Mutational analysis of a minibinder against a Nitrospira HTH cro/C1-type domain-containing protein

The target was an HTH cro/C1-type domain-containing protein from Nitrospira.

Target sequence: MAETALWNLIRDVRTRAGLNPRELARQLKMSPAHLYQIEDEKSGALPSDETLRAIARVCCEDPQERAAVAQRLLLARARLIVSPEVAAYLSPRVEEKMPDEFQRRLQADLAGRREHEIRLLDAQLSFNGRLGLVAAGLTGLTKSEVRALAVALGQPVEDYLVAAGYFPDWMLPLVRKEEGGVGLFDVLRNISEKGLGELASVLPPAWMKLINGLQAAKVEVGQKK

Starting binder sequence: MDLEAARRSMSPEELDELARRLLDFAGELPIDRVISVHLSLIGDELFEEAAAAGGVPEEALEGLEEIIEEARPEDRAVFERILAKYRR

Folding the sequences together gives this model.
């Protein structure tokens, strides 16, 4: 599944608000030509964070929707600027197989179903024939697709998310520094017993071995006096 | 400002800060990718601190070797570069 490019996302947000380009440009105090540029990927125009927040403010009346739209716009902008390596890590895992644990769990949960039942489930989820490929380890699912699958199977969503290699919602404060969370940089750099305990439930053993080893080196230095 | 000009004008510190903020908002990303980006950004610091403290512990190097073994082929180069620097 491809990410919506910033320029297309701006146009979608404006259109959902029922504004034509001239009306939005007027409210943003920019020329219509400039607005056409920030909605056109060929222009290469990169609107500022302030402009994107203003677009969300003008186009969304509900404060929660406004914040969500602003976040989407800012994320799409940042993906254009960062290095290709970082941008690749920020993309959904749809061309890659799911973790082996997830495949085994999904195969077990499908094992009692006949082929037509699996096809109906695939159709209900709009997976376009991918469900069998996912179970066979030939493709992957996004976090939202994993959530929808778990619900449709009557399985615990958080367990399915973790098996698929995604953060469960309860860990978001650990991941997100700006929402009052600690932030993974702080956890990894300072490596606390509590932070490691929370991560252990979702990290593969090799990652825990790496992190525990680095933590032991830091404790040894502190004890040398 | 156009995209290419923006990319060329940002310092390494500015790009690092932008990546950090993106990860704080990216609860939709796979865990292994999020951790890999974090290690790409601060991994040298963590390993250099351990090396200065008397050597990178064998447990950490074993963990890194296991991560490399399970990594996608396109991701291995970063981890192998770190491993080679600190294992002899």

All structures and binding effects described here were computed rather than measured.

Introducing M1Y into the starting design, the initial baseline, was predicted to loosen its grip greatly. The binder's N-terminal methionine had formed a backbone-to-backbone hydrogen bond with target L46, whereas the variant could not be placed reliably. Such a bond needs no particular side chain, so it does not explain the loss.

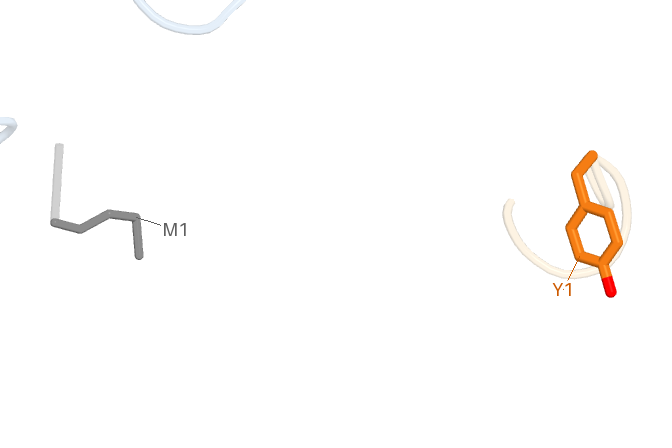
M1Y on the earlier pose, with no target residue near enough to draw; close-ups show old side chains in gray, new ones in orange and target residues in blue. Only one of the repeated predictions is pictured each time, with dashes for its possible hydrogen bonds; the description keeps to bonds found in a majority of the models.

The F25E variant was classed as enhancing predicted affinity and became the baseline. The loop phenylalanine had rested against target Q71, while the glutamate grazed target R79, and binder L18 lost contact with target V82. An acid may suit this basic neighbor, although no salt bridge was modelled.

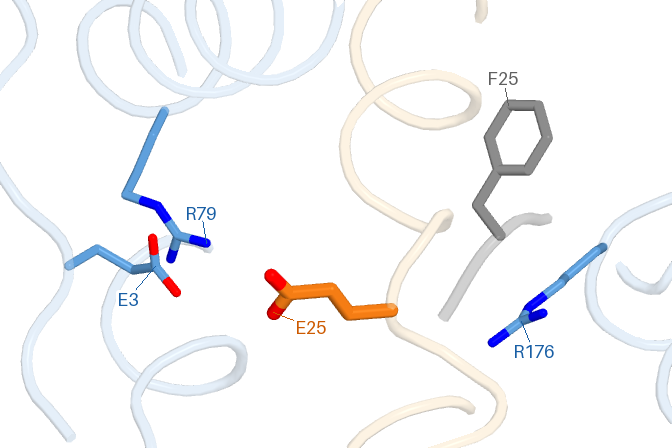
F25E with target E3, R79 and R176, the old binder overlaid on the new pose.

P30Y was likely a major setback for modelled binding. The proline, in the loop leading into binder helix 3, had lain against target Y166, and with tyrosine no dependable pose emerged. Proline's compact, rigid ring may have positioned the adjacent binder I31 for its backbone hydrogen bond with target G165.

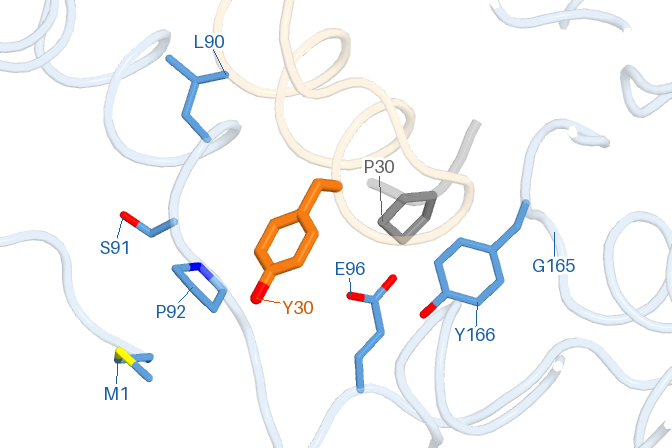
P30Y on the earlier pose, near target L90, G165 and Y166.

I42Q appeared to hurt predicted binding. In binder helix 3, isoleucine had nestled against target F185, L188 and R189, but glutamine only brushed F185 and R189. A polar amide probably covered this largely hydrophobic patch poorly, and gains elsewhere, including a hydrogen bond from binder S40 to target E85, did not compensate.

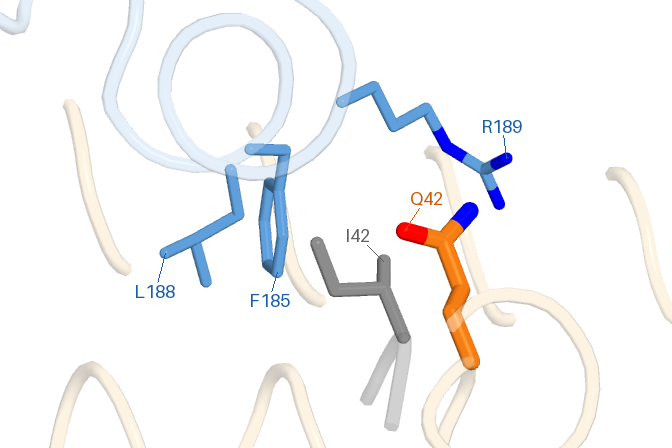
I42Q with target F185, L188 and R189.

The computed effect of P57L on binding was unfavorable. This proline, in the loop before binder helix 4, had sat against target G213 and A217, whereas leucine made only glancing contact with target L214 and A217. Binder I42 also lost contact with target R189. The small target residues plausibly offer a shallow surface that a compact ring fits better.

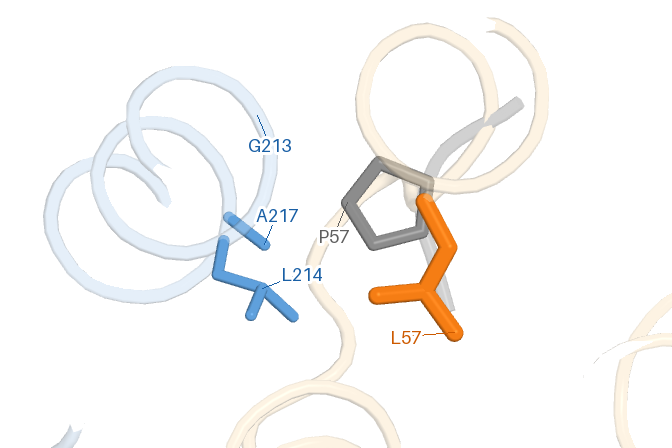
P57L with target G213, L214 and A217.

Adding D32W and L41K together to binder helix 3 was predicted to weaken the baseline's hold sharply. Tryptophan contacted target W207, as aspartate had, while lysine gave up leucine's contact with target F185 for one with V86. Binder R33 also lost target Y89. Trading hydrophobic packing for a charged side chain may have been costly, but the two mutations were not separated.

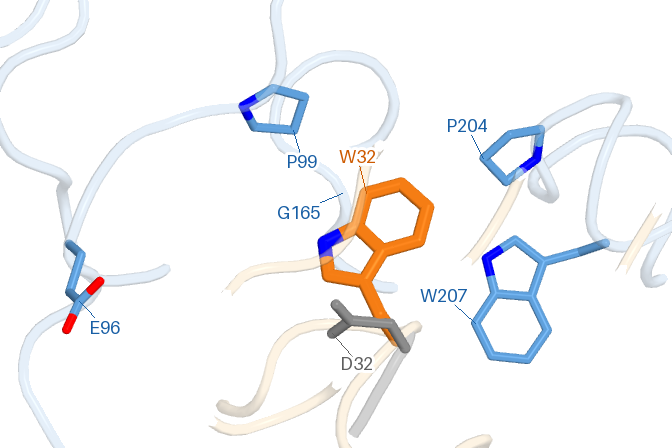
D32W with target E96, G165, P204 and W207.

The double mutant E49Q/L64M was classed as raising predicted affinity, and both mutations were carried forward. In binder helix 3, a salt bridge to target K218 gave way to a light touch from glutamine. In helix 4, methionine settled against target L210, which leucine had scarcely reached. Binder L46 gained contact with target L214, while binder A60 and I67 lost L214 and L210, respectively. Flexible methionine may have fitted this hydrophobic face better, though neither mutation can be credited alone.

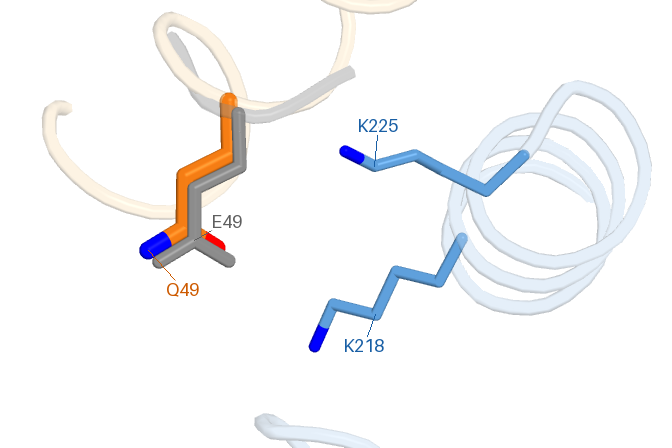
E49Q with target K218 and K225.

L29N was likely a severe setback for computed binding. The loop leucine had leaned on target L90, and the asparagine variant yielded no trustworthy pose. A shorter, polar side chain presumably could not replace that hydrophobic support.

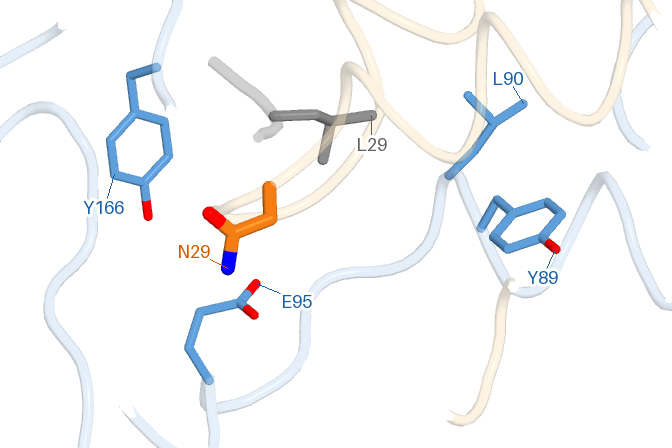
L29N on the earlier pose, near target Y89, L90 and Y166.

R21E seemed roughly neutral for predicted binding and was not retained. Arginine in binder helix 2 had formed a salt bridge with target D49 and contacted L74, but it also lay near the like-charged target R77. Glutamate lost those interactions and faced the like-charged D49 instead. This mixed-charge patch may have little preference for either sign.

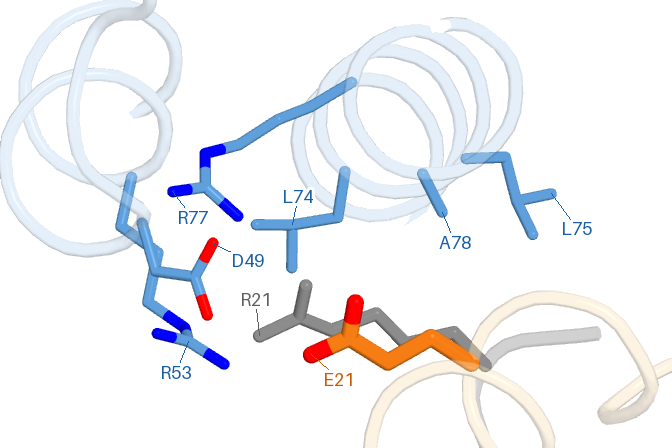
R21E with target D49, R53, L74 and R77.

The modelled effect of D75M on binding was favorable, and this variant became the baseline. Aspartate in binder helix 5 had made a salt bridge with target R93 and a backbone hydrogen bond to target Y89, whereas methionine lay against Y89. Elsewhere, binder L15 reached target F185 and binder D16 paired with target K177, while hydrogen bonds from binder M1 and R7 disappeared. Nonpolar contact with the tyrosine may have helped, as may the new contacts farther away.

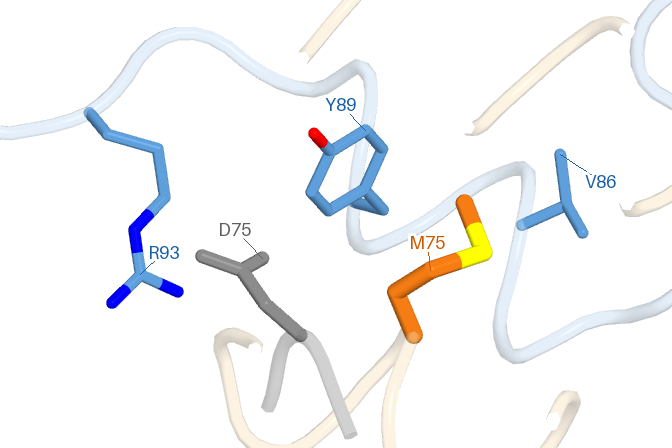
D75M with target V86, Y89 and R93.

Placing G63I in the baseline was predicted to loosen its grip substantially. Glycine in binder helix 4 had only skimmed target A206, K209 and L210, and isoleucine pressed against all three. However, binder L18, S36 and L39 lost their contacts with target I81, W207 and L210, respectively. The added bulk may have wedged the helices apart at the expense of existing packing.

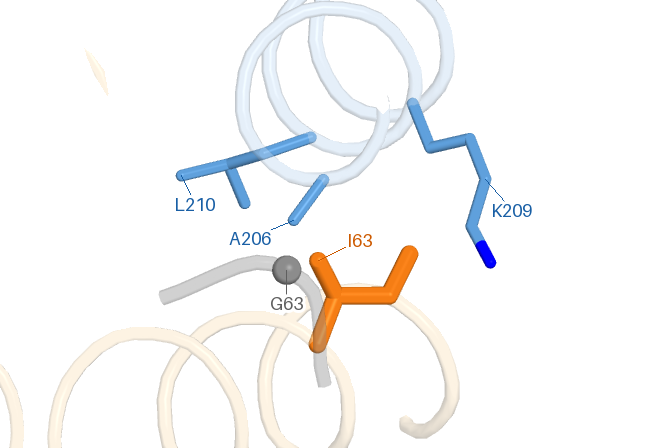
G63I with target A206, K209 and L210.

The E74M variant was classed as strongly reducing predicted affinity. Glutamate in binder helix 5 had rested against target E85, A88 and Y89. In the variant the binder shifted, methionine met target I191 and W207, and the contacts of binder L15 and D16 with target F185 and K177 were lost. The nonpolar side chain may have favored a different hydrophobic patch and a poorer overall arrangement.

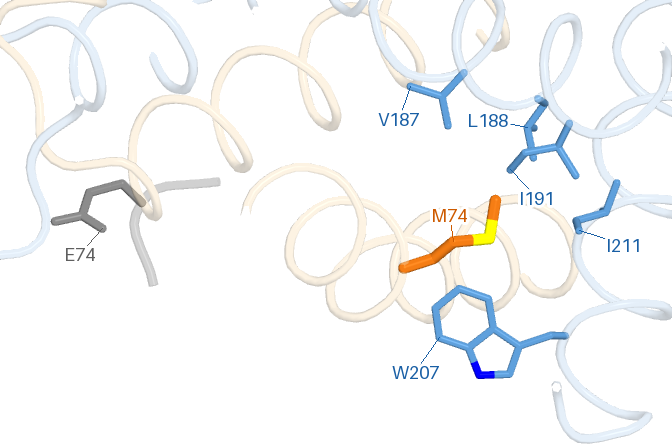
E74M with target L188, I191 and W207, the old binder overlaid on the new pose.

P30G was likely a large step backward for modelled binding. Proline's contact with target Y166 dwindled to a faint approach of glycine to G165 and Y166. The pose moved, and binder L15 and A19 lost target F185. Since both a larger and a smaller residue fared badly, this loop probably depended on proline's particular shape and rigidity.

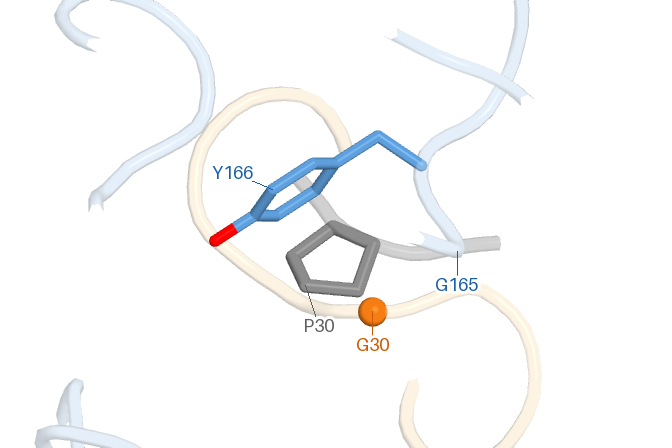
P30G with target G165 and Y166.

Together, E28V and R33Y appeared to hurt predicted binding considerably. At binder loop position 28, valine remained as marginal to target K143 and Y166 as glutamate had been. In helix 3, tyrosine kept arginine's contact with target Y89 and added a hydrogen bond to target E96. The local contacts therefore did not explain the result, although binder I35 and S36 lost target L199 and W207. Neither mutation was tested alone.

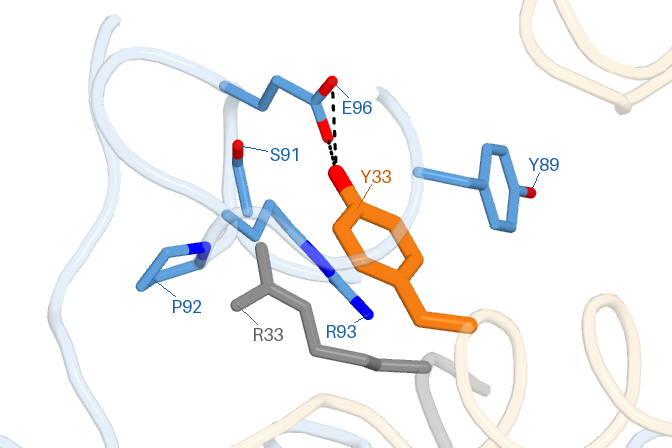
R33Y with target Y89, R93 and E96.

The computed effect of G55R on binding was about neutral, and the baseline was kept. The binder's loop glycine had lightly touched target A217, and arginine found no consistent partner, probably because it pointed toward solvent.

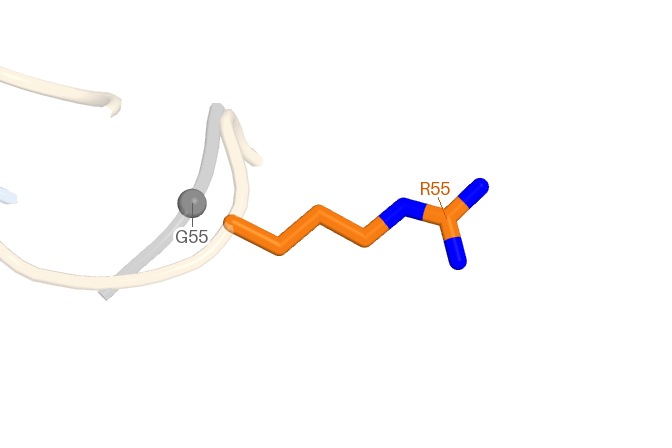
G55R, with no target residue near enough to draw.

The best design overall carried F25E, E49Q, L64M and D75M. It was predicted to bind far better than the starting design, with a confidently modelled interface in which binder Q49 formed a hydrogen bond with target K218.

Final binder sequence: MDLEAARRSMSPEELDELARRLLDEAGELPIDRVISVHLSLIGDELFEQAAAAGGVPEEALEGMEEIIEEARPEMRAVFERILAKYRR

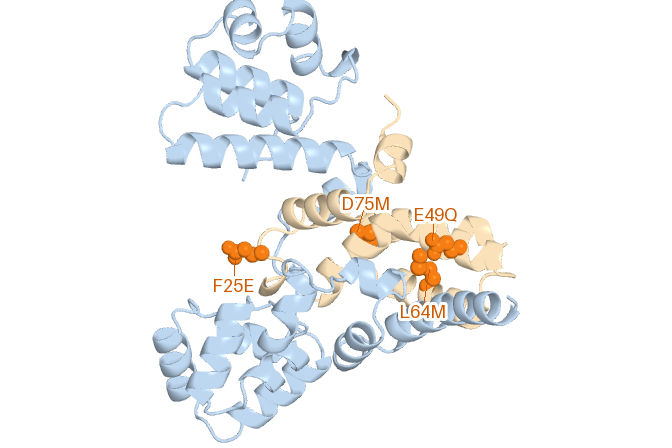
The final complex, with the target in pale blue, the binder in pale orange and side chains that differ from the start as orange spheres.

Overall, the predictions favored a binder with extensive, well-fitted hydrophobic packing. Binder I35, H38, L41 and I42 covered the target patch formed by L184, F185 and L188, with isoleucine preferred to glutamine at 42. Binder L39, F47, M64 and I67 presented nonpolar side chains to the target face bearing W207, L210 and L214, and M75 did so to target Y89. In the binder's loops, the predictions favored leucine at 29 and proline at both 30 and 57, beside target L90, Y166 and G213, respectively, while I31 kept its backbone hydrogen bond with target G165.

Polar residues were favored more selectively: glutamate over phenylalanine at binder position 25 and over methionine at 74. Binder D16, E45 and E66 paired with target K177, R189 and K209, yet salt bridges from binder positions 21, 49 and 75 could be lost without a net predicted cost. The predictions argued against polar replacements at binder positions 29 and 42, substitution of either loop proline, tyrosine at the N-terminus, and added bulk at G63, where more local contact came with a much poorer modelled interface.